# Changing a nanobody against RstA

The target was RstA, an OmpR family response regulator from Gammaproteobacteria, possibly represented here by a single domain.

Target sequence: MQFGGLLLNQSRRHCELDGEVINLSDSEFDLLWLLASAADQVVSREFLTKSLRGIEYDGLDRTVDNKIVTLRKKLCDDSSTPKRIITVRGKGYLFVPDTW

Starting nanobody, numbered sequentially like the target: EVQLVESGGGLVQPGGSLRLSCAASGSIYRIRLMAWYRQAPGKGRELVAGIARGDDTNYADSVKGRFTISRDNAKNTLYLQMNSLRPEDTAVYYCAFWIRLPGRSYLYTYWGQGTLVTVSS

A model of the two together, with the target as the first chain:
Amino acid sequence: MQFGGLLLNQSRRHCELDGEVINLSDSEFDLLWLLASAADQVVSREFLTKSLRGIEYDGLDRTVDNKIVTLRKKLCDDSSTPKRIITVRGKGYLFVPDTW
Amino acid sequence: EVQLVESGGGLVQPGGSLRLSCAASGSIYRIRLMAWYRQAPGKGRELVAGIARGDDTNYADSVKGRFTISRDNAKNTLYLQMNSLRPEDTAVYYCAFWIRLPGRSYLYTYWGQGTLVTVSS
Repeated sequence: MQFGGLLLNQSRRHCELDGEVINLSDSEFDLLWLLASAADQVVSREFLTKSLRGIEYDGLDRTVDNKIVTLRKKLCDDSSTPKRIITVRGKGYLFVPDTW
Repeated sequence: EVQLVESGGGLVQPGGSLRLSCAASGSIYRIRLMAWYRQAPGKGRELVAGIARGDDTNYADSVKGRFTISRDNAKNTLYLQMNSLRPEDTAVYYCAFWIRLPGRSYLYTYWGQGTLVTVSS
């Protein structure tokens, strides 16, 4: 799955941005993959939480909001004015396909 | 190995109804998320509806109030009840399951081959 400079490979659990390997945890990859699979559509915070929380990725069960913060940092998206993974207030999160 | 098979597509007049089914088989430890996607000719694939653990749902705005996603966990089967169908609902509909395989700590997404829904007079 590819959006501009972002490349995601599910079989290899591999993420690249502009040719640079981005090291994601299993939980971060699953979140990014889910958002990218619904590119340009809002996915509710509750839906993301029920889909992804309670899996023992690394013995820690972090909130979706905290994972989004980490994803934005690793994917060079500005947390204060994000352009790639945006918060839709009162609804959830949106993966923007055209800004990578 | 996991396989997904959709059924229930067909030709229907505007205002009509269809019910799609998607059955999963294979070596499955746990299903976390099931969803319906659709792809119209010349367009990208879009999420129509998703259902997560605890029956929390997510619907595309274009189908809210008309479509209902549901599941039968005992049969590993996903359903989509489509009412008040419109010509713009014409697409190939795909089911997708996010599945934890035995011995794995992460999710893998499996896709069906699709079922065609045509809404025209």

All structures and rankings below were predicted by computer, and none was measured.

1. The first variant changed D to V at position 56 and S to P at position 105, and it ranked better. In the binder's CDR2, D56 had touched the target's K50 but sat near the like-charged E46. V56 packed against both, plus F47, so removing the repulsion and adding a nonpolar surface plausibly helped. Position 105 made only glancing contact either way. Both changes entered the parent sequence.

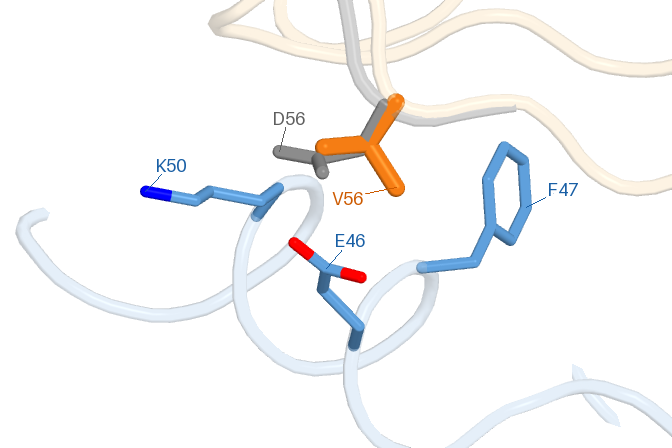
D to V at position 56 beside target E46, F47 and K50, with the old side chain gray, the new one orange and target residues blue. In every panel, a dashed line is a polar contact in that particular model; only those that persist from model to model count as bonds in the text.

2. Changing A to E at position 52, N to S at 58 and Y to N at 108 ranked far worse, with no reliable binding pose predicted. A52 had rested against the target's F47 and K50, where a larger, charged side chain may not fit. N58 had hydrogen-bonded to the backbone of target V42 and S44, which serine might not reach. The parent sequence stayed.

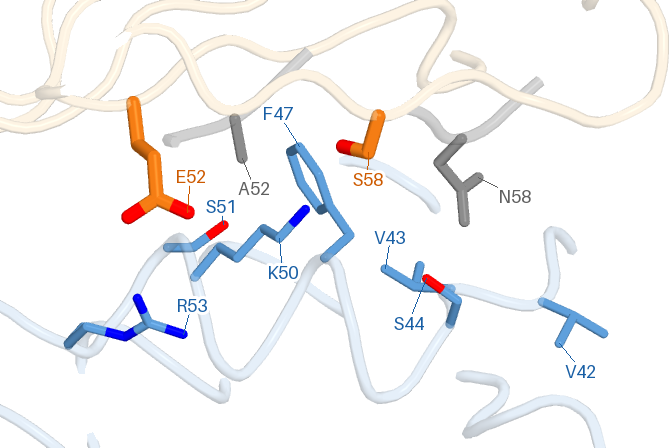
A to E at position 52 and N to S at 58, with target V42, S44, F47 and K50.

3. A variant with R to I at position 32, R to T at 53 and P to S at 105 ranked worse and was dropped. In CDR1, R32 had hydrogen-bonded to the backbone of target S51 and R53 and leaned on I55, whereas isoleucine only grazed S51 and I55. Removing the binder's positive charge near target K50 and gaining a hydrogen bond from S105 to target D26 evidently did not compensate.

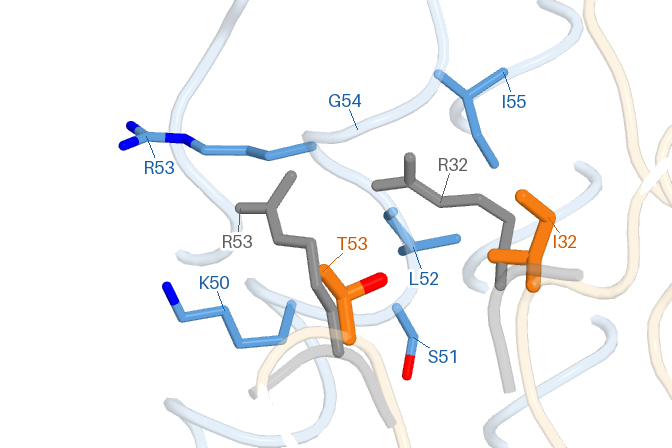
R to I at position 32 and R to T at 53, with target K50, S51, R53 and I55.

4. With L to R at position 33 and R to M at 100, the design ranked far worse and had no dependable pose. L33 had nestled against the target's L34, F47 and S51, a largely nonpolar patch where burying a charge would probably be costly. R100's contact with target I55 was also at stake. Neither change was kept.

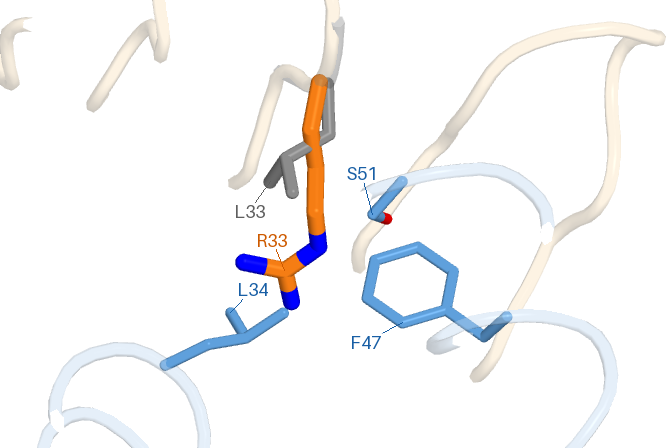
L to R at position 33, laid onto the parent's pose, with target L34, F47 and S51.

5. Next came R to Q at position 32, G to I at 50 and T to H at 109, which together ranked far worse. No convincing complex emerged, and the parent sequence stood. G50 lay at the edge of target F47, perhaps with little room for a side chain. R32 and T109 had both supplied hydrogen bonds, the latter to target Q10 and W33, so any of the three could have mattered.

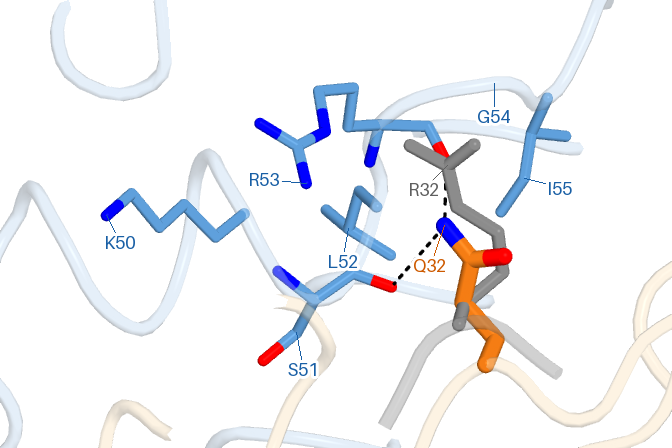
R to Q at position 32, with target S51, R53 and I55.

6. Changing R to K at position 32 and Y to V at 106 left the ranking about level. Lysine kept the contact with target I55 and the hydrogen bond to the target's R53 backbone, but lost the one to S51. Valine lay against target R13 and D26 as tyrosine had, suggesting that a ring was not essential there. The parent sequence was retained.

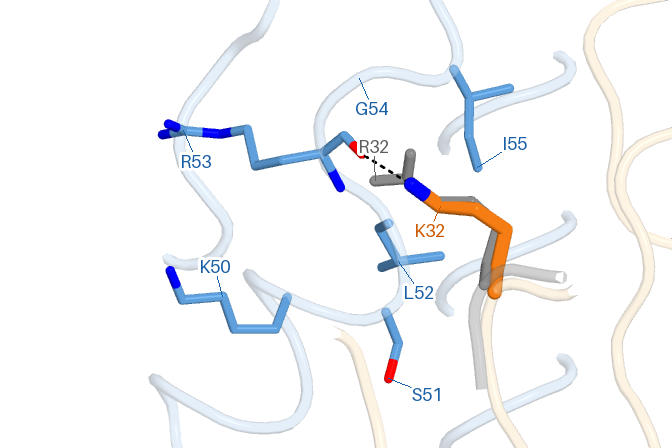
R to K at position 32, with target S51, R53 and I55.

7. The same R to K at position 32, now paired with R to S at 100, ranked worse and was set aside. K32 made the same contacts as in the previous variant, but S100 in CDR3 no longer reached target I55. That points toward the shortened side chain as the cost, although the two variants also differed at position 106.

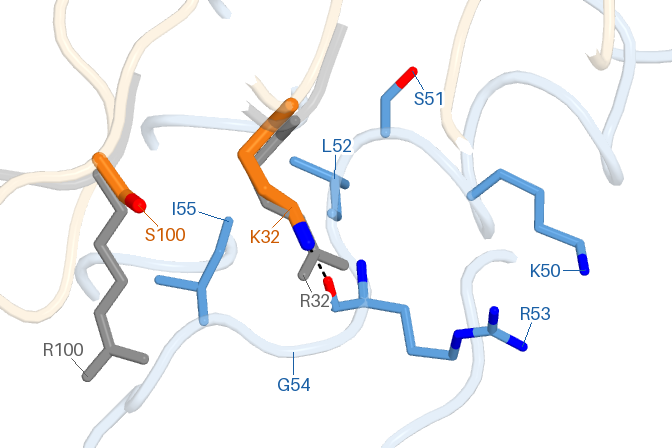
R to K at position 32 and R to S at 100, with target S51, R53 and I55.

8. A far worse ranking followed I to D at position 51 and V to F at 56. Phenylalanine touched the same target residues as valine, E46, F47 and K50, and position 51 still only brushed F47. Nearby, however, the binder's N58 lost its hydrogen bonds to target V42 and S44. Position 51 usually faces a nanobody's core, so a charge there, or the bulkier F56, may have distorted CDR2. Both were discarded.

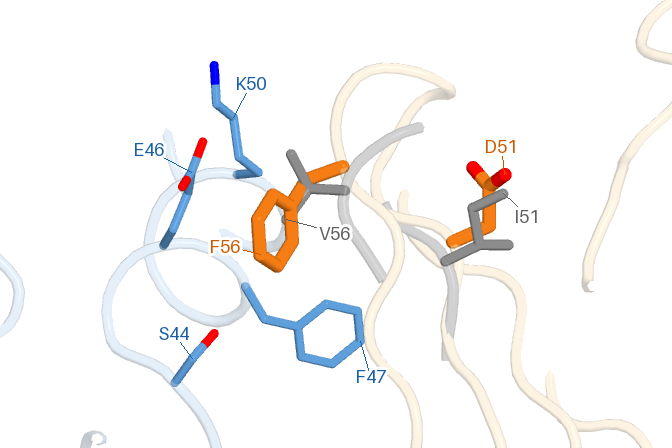
V to F at position 56 and I to D at 51, with target S44, E46, F47 and K50.

9. Three CDR3 changes, W to Y at position 98, L to H at 107 and Y to T at 108, ranked far worse. W98 had covered target L34 and S37, while tyrosine merely skimmed D30. L107 had packed against target D30 and I55 and made backbone hydrogen bonds to R13 and D30, but neither H107 nor T108 held a lasting contact. Much of the loop seemed to have let go, and the parent sequence remained.

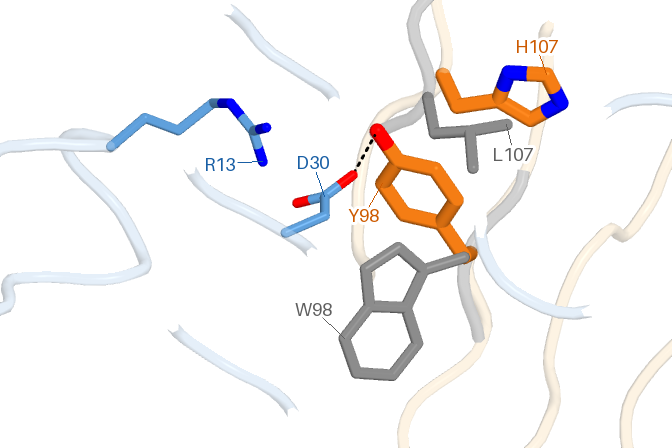
L to H at position 107 and W to Y at 98, with the old binder laid onto the new pose, beside target R13 and D30.

10. The variant carrying G to N at position 50, N to T at 58 and Y to R at 106 ranked far worse, yielded no trustworthy pose and was not kept. It again added bulk near target F47 and replaced the amide that bonded to V42 and S44. It also put a positive charge where Y106 had touched target R13. These possible causes could not be separated.

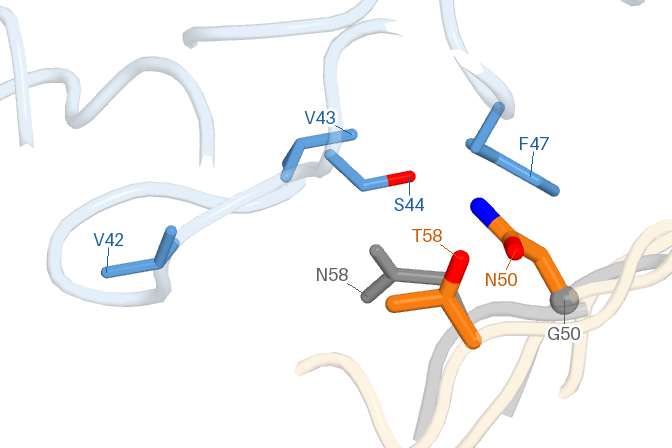
N to T at position 58 and G to N at 50, laid onto the parent's pose, with target V42, V43, S44 and F47.

11. Changing N to Q at position 58 and P to K at 105 ranked better. Glutamine preserved the hydrogen bonds to the target's V42 and S44 backbone and the packing against V43 and F47, consistent with this site favoring an amide. K105 lay against target Y57, which proline had scarcely reached. Either change could have contributed, and the pair became the new parent sequence.

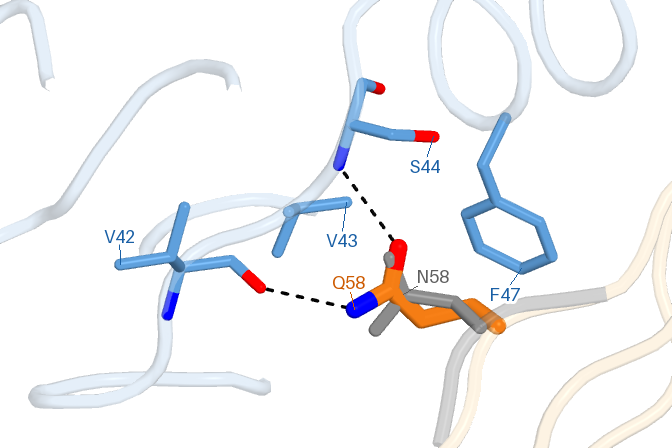
N to Q at position 58, with target V42, V43, S44 and F47.

12. The combination of R to Y at position 53, L to N at 107 and Y to Q at 108 ranked worse and went no further. Y53 still touched target K50 but gave up a hydrogen bond to the target's R53 backbone. N107 lacked the backbone bonds that L107 made to target Q10 and Y57 in this parent, and Q108 kept contact with S11 but not Q10. The binder's L33 also slipped off target L34 and S51, suggesting a wider loosening.

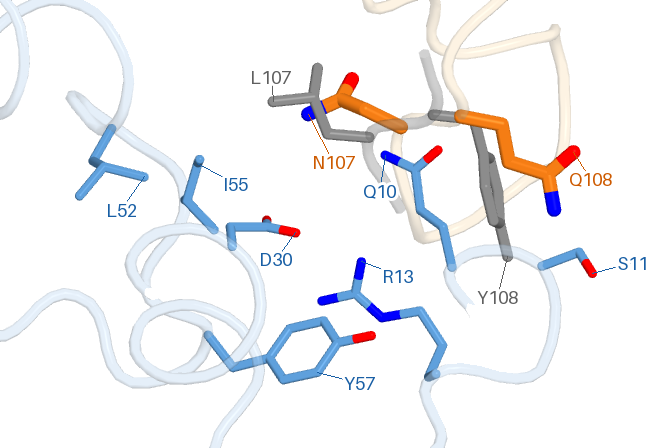
L to N at position 107 and Y to Q at 108, with target Q10, S11, R13, I55 and Y57.

13. The ranking hardly moved with R to M at position 32, R to H at 53 and K to P at 105. M32 and H53 lost the arginines' hydrogen bonds to the target backbone but stayed against target I55 and K50, respectively. P105 left target Y57, while L107 regained contact with R13 and D30. The arginines' bonds therefore appeared dispensable in this setting, though the parent sequence was unchanged.

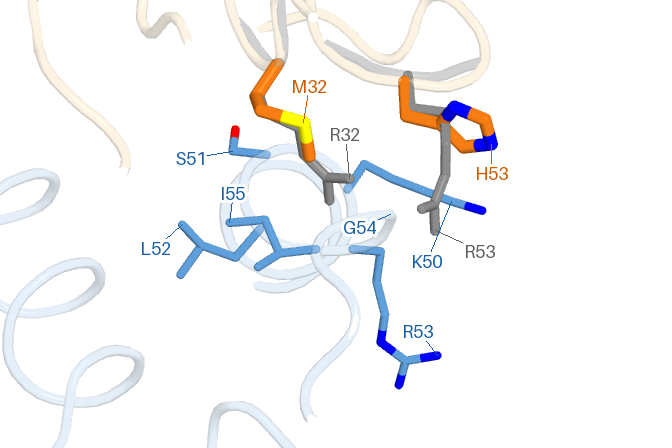
R to M at position 32 and R to H at 53, with target K50, S51, R53 and I55.

14. Swapping L to M at position 33 and T to Y at 109 ranked worse, so neither was adopted. Methionine kept target F47 and S51 but missed L34. Y109 retained a backbone hydrogen bond to target Q10 and touched S37, but lost threonine's side-chain bonds to Q10 and W33. The binder's framework Y37 also lost its bond to target S37, perhaps because the large new ring crowded that spot.

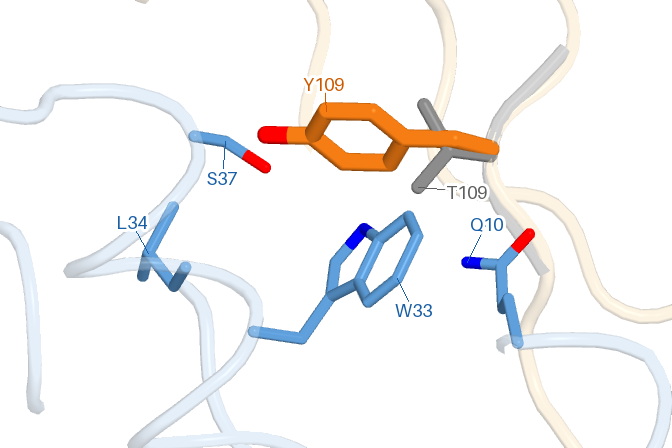
T to Y at position 109, with target Q10, W33, L34 and S37.

15. Changing R to T at position 53, W to M at 98 and L to G at 107 also ranked worse. T53 hydrogen-bonded to the backbone of target K50, and G107 made backbone bonds to R13 and D30 even without a side chain. M98, however, abandoned the tryptophan's contacts with target W33, L34 and S37. Losing that broad ring was a plausible cost, and the parent sequence stayed.

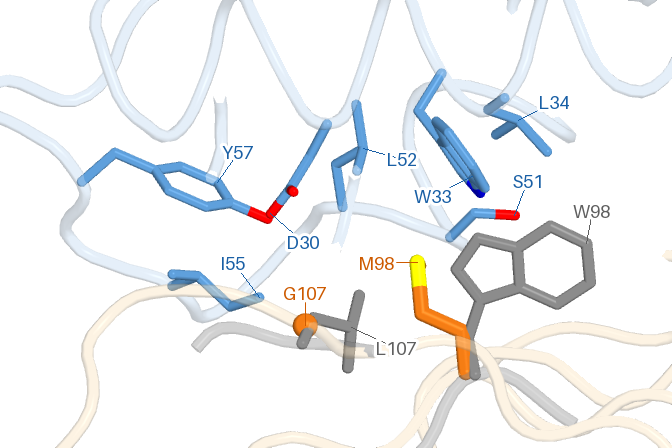
L to G at position 107 and W to M at 98, with target D30, W33, L34 and Y57.

16. A variant with R to M at position 32, R to L at 100 and L to R at 101 ranked better. M32 again gave up hydrogen bonds but held target I55, and L100 joined it there, whereas R100 had made no stable contact in this parent. Two nonpolar side chains around an isoleucine offer a reasonable explanation, though no change was tested alone. Position 101 had no persistent contact before or after. All three were carried forward.

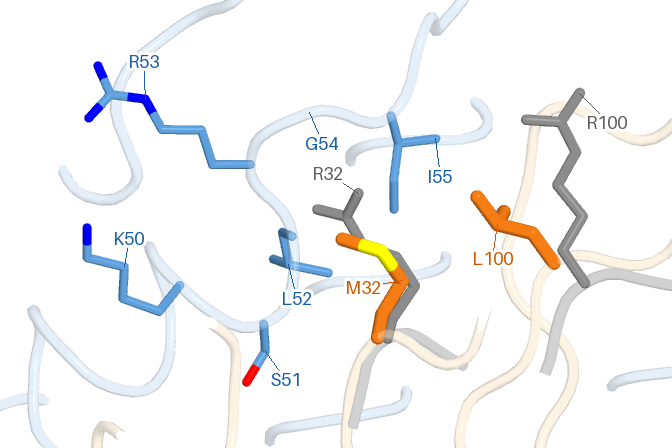
R to M at position 32 and R to L at 100, with target S51, R53 and I55.

That last variant was the best overall, ranking far better than the start with a confidently predicted interface. It differed from the starting nanobody at M32, V56, Q58, L100, R101 and K105.

Final sequence: EVQLVESGGGLVQPGGSLRLSCAASGSIYRIMLMAWYRQAPGKGRELVAGIARGDVTQYADSVKGRFTISRDNAKNTLYLQMNSLRPEDTAVYYCAFWILRPGRKYLYTYWGQGTLVTVSS

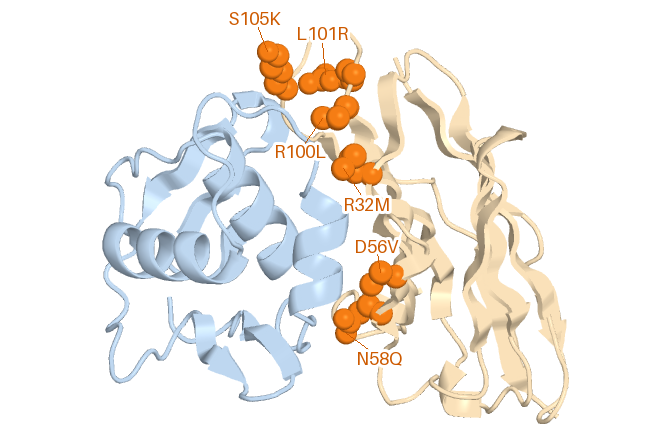
The final complex, with the target pale blue, the binder pale orange and side chains that differ from the start as orange spheres.

The predictions favor nonpolar cover over two parts of this target. Around its L34, F47 and S51, the binder's L33 and W98 supplied the bulk, with small residues at 50 and 52 and an uncharged valine at 56 beside target E46. Around target I55, the favored set was M32, L100 and L107.

They also favor well-placed hydrogen bonds around those patches: an amide at binder position 58 for the target's V42 and S44 backbone, threonine at 109 for Q10 and W33, and the backbone of 107 for R13 and D30. Framework Y37 and L47 added bonds to target S37 and Q41. Binder positions 105 and 106 appeared more accommodating.

Because every variant combined changes, the cautions are inferences. The predictions argue against charges at binder positions 33, 51 and 52, an acid at 56, added bulk at 50 or 109, shorter side chains at 58 or 100, and replacing W98 or L107.